# Changing a nanobody against a LytTR family regulator

The target is a LytTR family transcriptional regulator from Bacillota, or possibly one domain of it.

Target sequence: MKIEIKIDETAKEPRLIIMTDRITDEVERITRLIGEIGEEPADGETGPPGESAPGFIAGFSEDRAVLLPTADIIRVYSSGGKVYAQTRGGEFTLRLRLYELESRLCGNGEGFVRISNSEIINLNQAESFDLSLAGTIMVMLKNGDAAYVSRRYVSKIKRVLGI

Starting nanobody (VHH): QVQLQESGGGLVQAGGSLKLSCTASGLVSSIKKMGWFRQIARKKREFVASILLAIGFRNYLDSVKGRFIISRDDAKNTLYLQMNSLKPEDTAVYYCAAATPSGKFHLRGGYDYWGQGTQVTVSS

Backbone model:
């Protein structure tokens, strides 16, 4: 692997570009490591919870790897043996299992919460929770989609809401 | 059942800071969410910040994110809004709000109790 740094005087922030003919295990590993660098929380005694440094998750679309800012993720879900992140800019596959994503996203104050065996939502992208339904809680997301809390997770979500 | 009282408003120069307080009394154990709203003259009341009391999850209006900090002192039943890097556009009456939801839980709306408001004026 060759590393090159280009200086662009107009850049507002650094960009990382991996030039590759295909997504190899090496490329996935590098992308994961770089994403982990962005997960360092801001250590501040005066900082609010959930105001840590922005995190990133590696997302894949066709033959591209993209660092997805976690703040842009609406939800993460598994379907058909694959794991996906839905964002405002599109949908991406993830190379992490849902339990690994739960470990990275939930409990760090960023507002992610697991709502079923197959889904994690971002509270920053949620509008409301309807608790009137039997056996579930319906979550209306800001993009107009609905997500449903599975029965096993209802009590946990009630605890999150303080209900 | 729940009473809210704001304090800490006033006049401040642009670039300055101000800290608002909101003390809750009455049936405070029923409160699940608190927030700050503001009203600029002749405009609708605008969401500023909120906090879910159970887990401390905070939500902000995009234009104040990074400048305003919502926090709470559970022992005093007091909600705070630390406002830094104030701009003339932040001039408004600021209201404290509390929610006691039972059927539908809104993250940015659905507030049942409101304070009287406190004026914040930011001069250029």
């Amino acid at each position: 692997m060759k590393i090159e740094i280009k200086i662009d005087e107009t850049a507002k922030e650094p960009r990382l570009i991996i030039m590759t003919d295909r997504i190899t295990d090496e490329v996935e590993r590098i992308t994961r490591l770089i994403g982990e660098i962005g997960e360092e929380p801001a250590d501040g005694e005066t900082g609010p919870p959930g105001e840590s440094a922005p995190g990133f998750i590696a997302g894949f679309s066709e033959d591209r790897a993209v660092l997805l800012p976690t703040a842009d993720i609406i939800r993460v879900y598994s379907s058909g043996g694959k794991v996906y992140a839905q964002t405002r800019g599109g949908e991406f596959t993830l190379r992490l299992r849902l339990y690994e994503l739960e470990s990275r996203l939930c409990g760090n104050g960023e507002g992610f919460v697991r709502i079923s065996n197959s889904e994690i939502i971002n509270l920053n992208q949620a509008e409301s929770f309807d608790l009137s339904l039997a056996g579930t809680i319906m979550v209306m997301l800001k993009n107009g989609d609905a997500a449903y809390v599975s029965r096993r997770y209802v009590s946990k979500i009630k605890r999150v809401l303080g209900i | 059942q729940v009473q809210l009282q704001e304090s800490g408003g006033g006049l401040v120069q642009a670039g300055g800071s101000l800290k608002l307080s909101c003390t809750a009394s009455g049936l405070v154990s029923s409160i699940k969410k608190m927030g700050w709203f503001r009203q600029i003259a002749r405009k609708k009341r605008e969401f500023v910040a909120s906090i879910l009391l159970a887990i401390g999850f905070r939500n902000y209006l995009d234009s104040v994110k990074g400048r305003f900090i919502i926090s709470r002192d559970d022992a005093k039943n007091t909600l705070y809004l630390q406002m830094n890097s104030l701009k003339p556009e932040d001039t408004a009456v600021y209201y404290c709000a509390a929610a006691t939801p039972s059927g539908k839980f809104h993250l940015r709306g659905g507030y049942d109790y409101w304070g009287q408001g406190t004026q914040v004026t930011v001069s250029s």

The site includes the target's E127–D130 strand, helical residues R159–L161, and loop residues such as G111, L123, N124, A126, L131, S132, G162 and I163. Numbering runs sequentially along each chain rather than by an antibody scheme.

Every structure and binding outcome here comes from computation, not measurement. Each variant is compared with the reference, meaning the best design so far.

## F105L

The binder's F105, in CDR3, lies against target L161 and I163 and shares a backbone hydrogen bond with target F129. What happens with leucine here?

Prediction: Computed binding goes down, and the starting design remains the reference. No reliable pose emerges, but leucine may be too small to cover this hydrophobic patch.

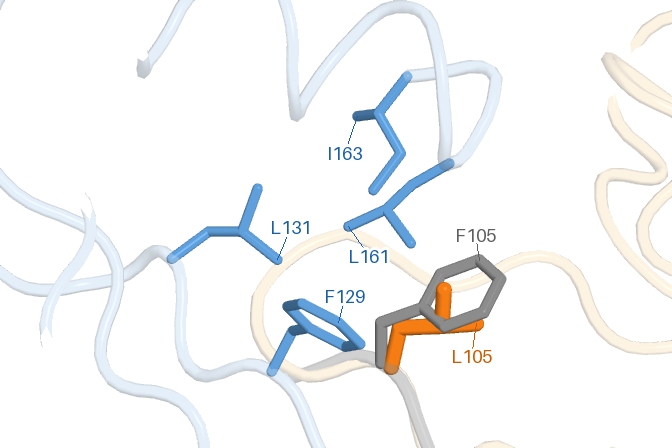
F105L beside target F129, L131, L161 and I163, with the old side chain gray, the new one orange and target residues blue. Each close-up shows one of several predicted models, with close polar atoms joined by dashes; some don't hold up in repeat predictions, and the text doesn't count them.

## A54P

In CDR2, A54 only grazes target residues R159 to G162. How does proline compare?

Prediction: The variant underperforms in silico, so alanine stays. The complex cannot be modelled with confidence. Proline restricts the backbone and might distort CDR2.

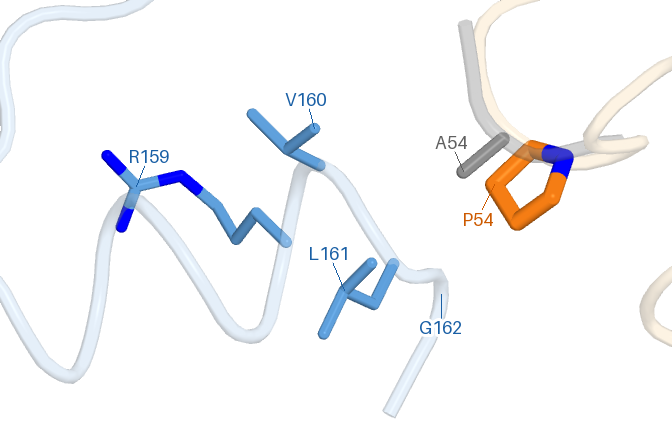
A54P near target R159, V160, L161 and G162.

## K32N

K32 in CDR1 rests on target G162 and hydrogen-bonds to its backbone. What does asparagine do in its place?

Prediction: Predicted binding is stronger, and K32N joins the reference. N32 still touches G162 but bonds to the backbone of target L161. Elsewhere, binder N59 gains a hydrogen bond to target N124, while binder P101 and F105 settle against target I163 and F129, respectively. The shorter, neutral side chain may let the nanobody sit closer.

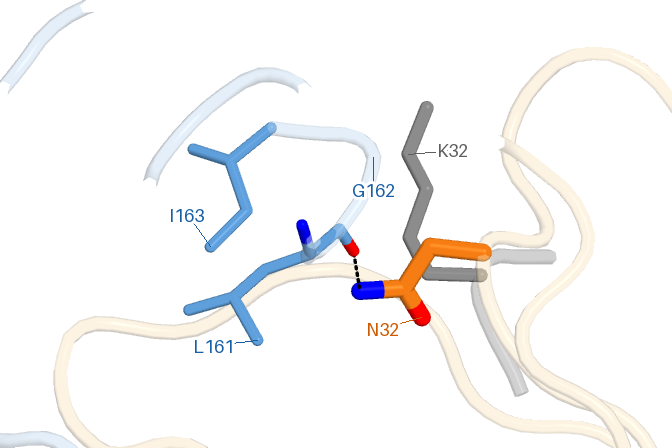
K32N with target L161, G162 and I163.

## F57W

F57 in CDR2 covers target G111, L123 and N124. How does tryptophan fare?

Prediction: It comes out behind in the prediction and is dropped. W57 touches the same residues, and binder L107 gains contact with target E127, but binder N59 loses its bond to N124. The larger ring may nudge those partners apart.

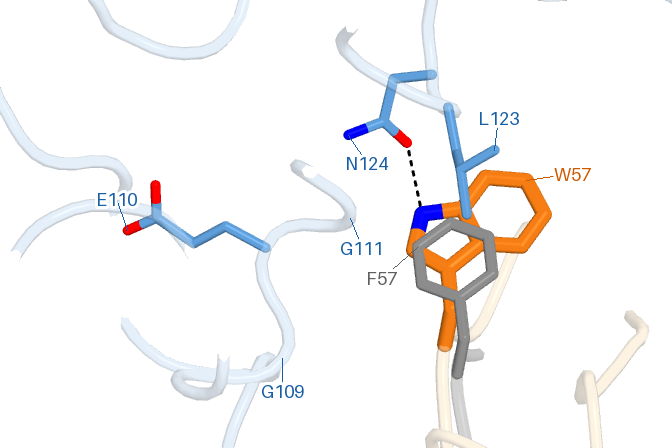
F57W among target G109, E110, G111, L123 and N124.

## F105W

Binder F105 now contacts target F129 and L161, with its backbone bonded to F129. What follows from a change to tryptophan?

Prediction: Predicted affinity is lower, so phenylalanine remains. W105 keeps those interactions and binder L52 gains contact with L161, so the contacts do not explain the loss. Alongside F105L, this suggests a preference for phenylalanine's size and shape.

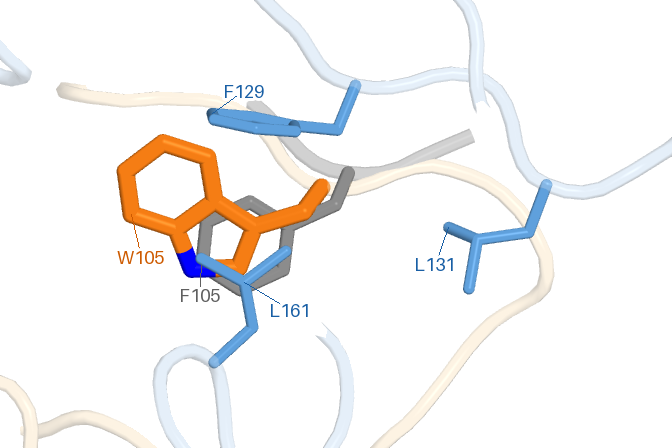
F105W next to target F129, L131 and L161.

## F57L

The ring of binder F57 sits against target G111, L123 and N124. What if leucine replaces it?

Prediction: Computed binding drops sharply, and the reference stands. There is no trustworthy pose to inspect, though losing the flat aromatic face is a plausible cause.

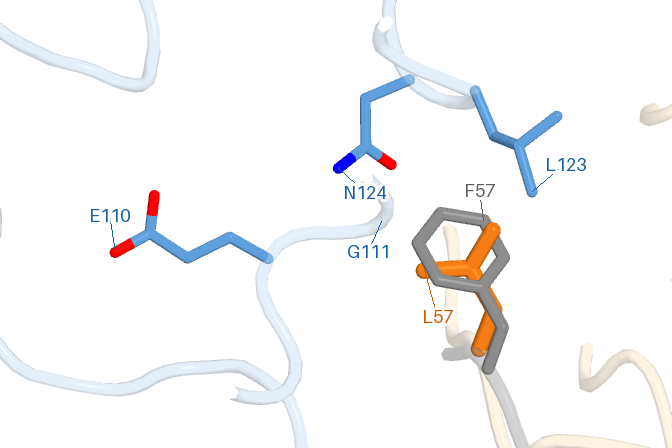
F57L with target E110, G111, L123 and N124.

## F57V

How does valine do in place of binder F57, at the same patch of target G111, L123 and N124?

Prediction: This variant falls far behind in the prediction and is set aside. Its placement is uncertain, but valine probably offers too little surface to replace the ring.

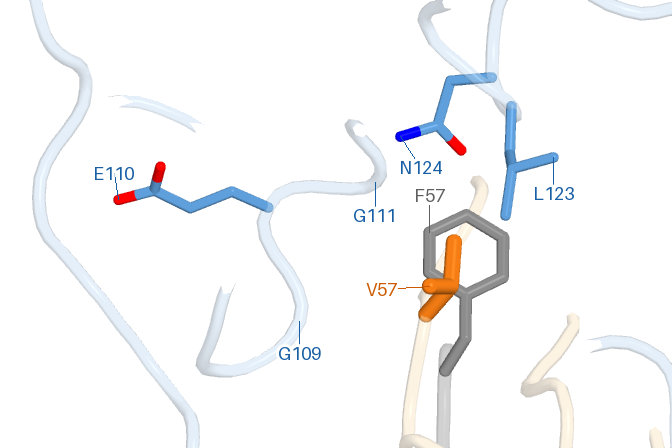
F57V near target G109, E110, G111, L123 and N124.

## P101L

P101 in CDR3 leans on target I163. What is the effect of leucine?

Prediction: Predicted binding is much weaker, so proline stays. No dependable model of the complex results. Proline's rigidity may help hold CDR3 in shape.

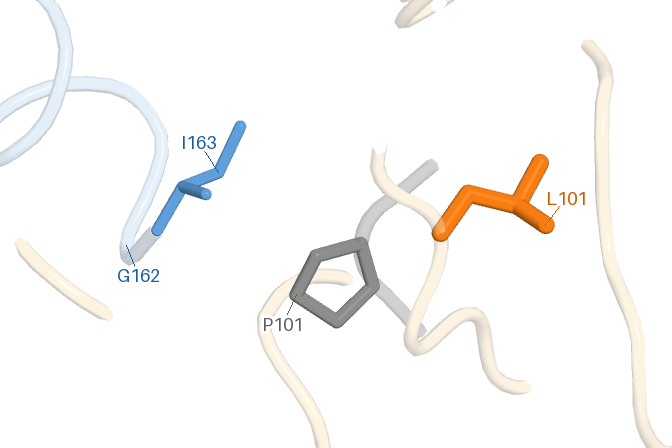
P101L beside target G162 and I163.

## L107I

L107 in CDR3 touches target A126 and F129, and its backbone pairs with that of target E127. How does its isomer, isoleucine, compare?

Prediction: The variant outperforms the reference by a wide margin in silico, and L107I is carried forward with K32N. I107 keeps the earlier interactions and adds packing against E127, while binder F105 regains target I163. Branching at the beta carbon favors an extended backbone, which may suit pairing with the target's strand.

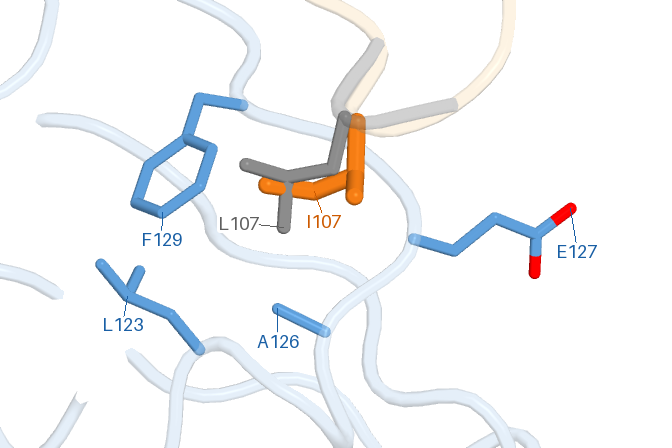
L107I among target L123, A126, E127 and F129.

## G103W

G103 in CDR3 makes a backbone hydrogen bond with target L131. What happens when it becomes tryptophan?

Prediction: Computed binding goes up, and G103W enters the reference. The backbone bond persists, the new ring lies against target D130 and S132, and binder K104 also meets D130. Tryptophan likely covers surface that glycine leaves bare.

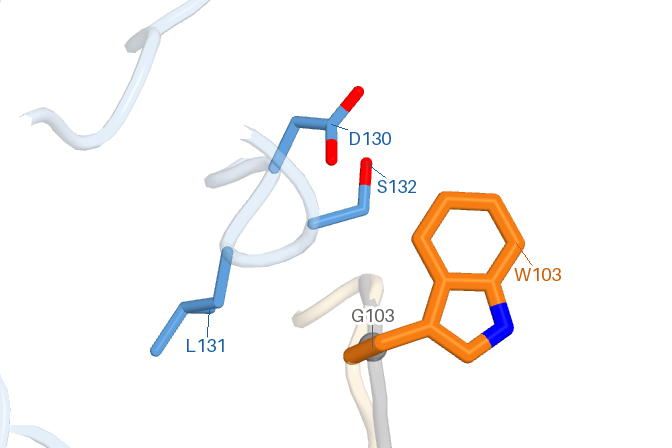
G103W with target D130, L131 and S132.

## V28T

V28 in CDR1 has no consistent contact with the target. What does threonine bring?

Prediction: Predicted affinity is essentially unchanged, and the reference keeps valine. T28 makes no lasting contact either, which probably explains why the added hydroxyl matters so little.

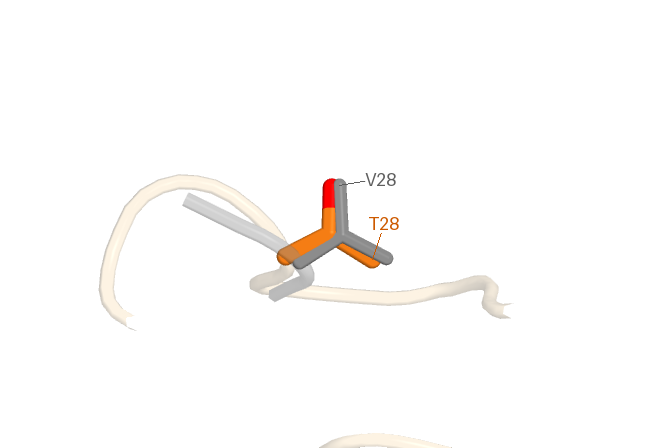
V28T, with no target residue close enough to draw.

## N32R

Binder N32 touches target G162 and hydrogen-bonds to the backbone of target L161. How does arginine fare here?

Prediction: Predicted binding is far weaker, so asparagine is retained. R32 touches G162 and bonds to its backbone, as the original lysine does. Binder K104 loses target D130, and binder F105 loses target I163. A long, positive side chain here may shift how CDR3 sits.

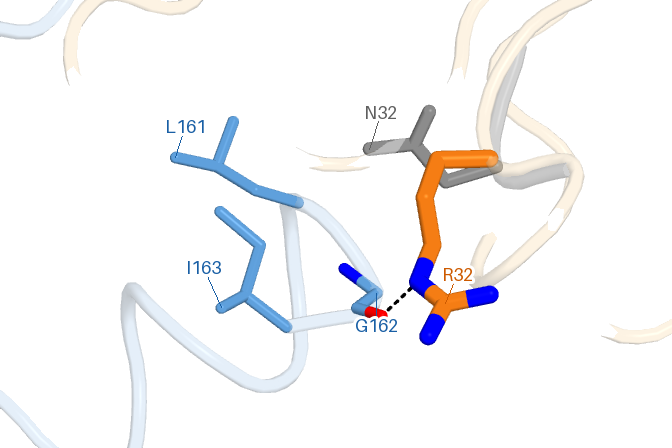
N32R near target L161, G162 and I163.

## P101D

In the current reference, binder P101 only brushes target G162 and I163. What comes of aspartate?

Prediction: The variant underperforms heavily in silico and is discarded. D101 touches those residues just as lightly, but binder N32 loses its bond to target L161, and binder K104 parts from target D130. These indirect losses suggest an altered loop shape.

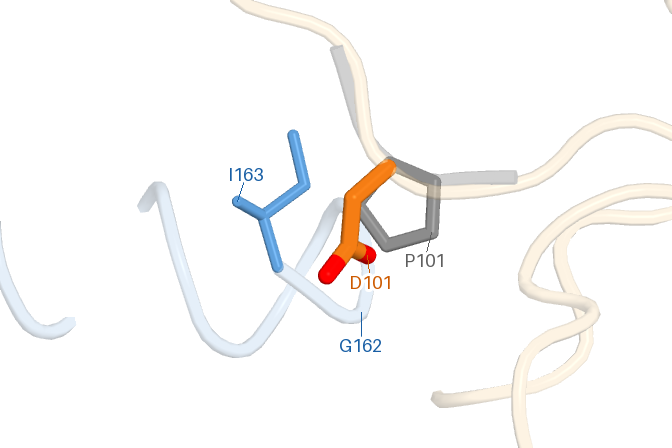
P101D beside target G162 and I163.

## P101T

What if binder P101, with its light touch on target G162 and I163, becomes threonine?

Prediction: Computed binding falls steeply, leaving proline in place. T101 skims only I163. The binder's N32 and N59 lose their hydrogen bonds to the target, and its K104 loses target D130. Hydrophobic, charged and polar replacements all fare poorly, pointing to proline's backbone constraint as the likely need.

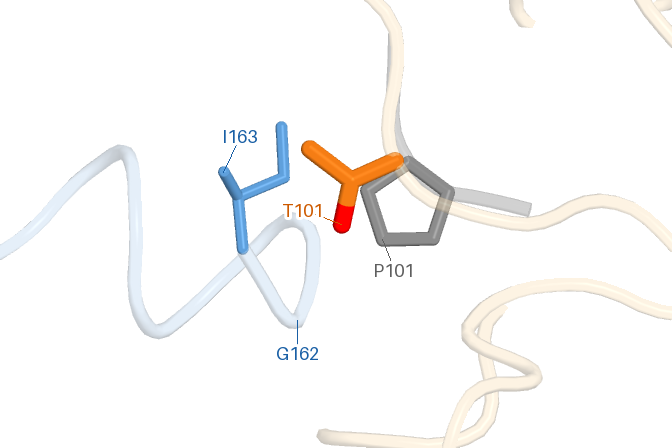
P101T next to target G162 and I163.

## F57L alongside L107I and G103W

Binder F57 still covers target G111, L123 and N124. How does leucine do with the CDR3 changes present?

Prediction: Predicted affinity is much lower, and phenylalanine stays. L57 reaches G111 and L123 but not N124, suggesting that it takes a ring to span the patch.

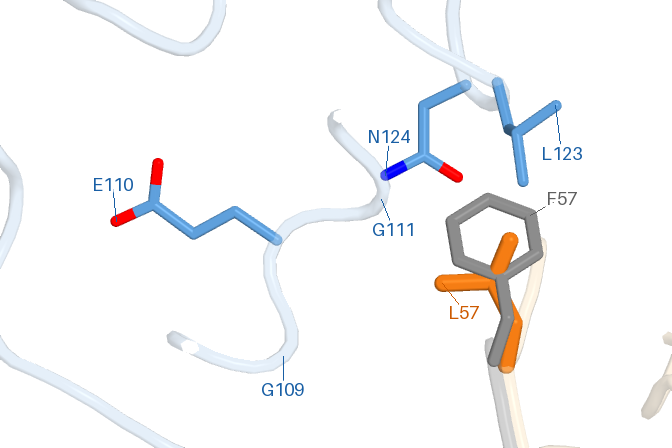
F57L among target G109, E110, G111, L123 and N124.

## F57V alongside L107I and G103W

In the same reference, what results from valine replacing binder F57 against target G111, L123 and N124?

Prediction: The variant comes out far behind in the prediction and is not kept. V57 likewise holds G111 and L123 while losing N124, probably for lack of reach.

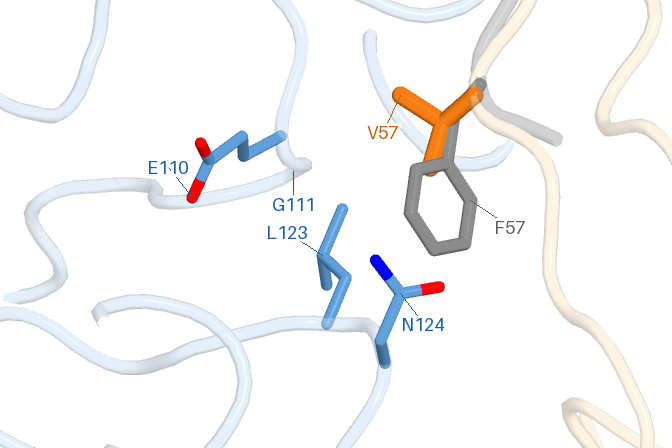
F57V with target E110, G111, L123 and N124.

## K32N/G103W/L107I

The best design overall carries K32N/G103W/L107I. Its interface is modelled with confidence, and its predicted binding is far stronger than the starting nanobody's.

Final sequence: QVQLQESGGGLVQAGGSLKLSCTASGLVSSINKMGWFRQIARKKREFVASILLAIGFRNYLDSVKGRFIISRDDAKNTLYLQMNSLKPEDTAVYYCAAATPSWKFHIRGGYDYWGQGTQVTVSS

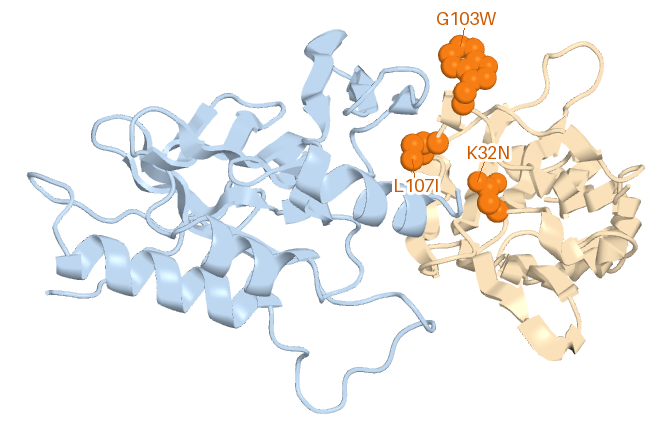
The whole final complex, with the target pale blue, the binder pale orange and side chains that differ from the start as orange spheres.

## What this target wants from a binder

The predictions favor a CDR3 whose backbone, at positions 103, 105 and 107, pairs with target L131, F129 and E127. Along this stretch they prefer tryptophan to glycine at 103, phenylalanine to leucine or tryptophan at 105, and beta-branched isoleucine to leucine at 107.

Elsewhere on the binder, they favor a short, neutral asparagine at 32 to bond with the target's L161 backbone, and phenylalanine at 57 to span target G111, L123 and N124. Proline is preferred at 101 despite its slight contact.

The choices to avoid, by these predictions, are long positive side chains at 32, smaller aliphatic residues or tryptophan at 57, proline at 54, and replacing the proline at 101.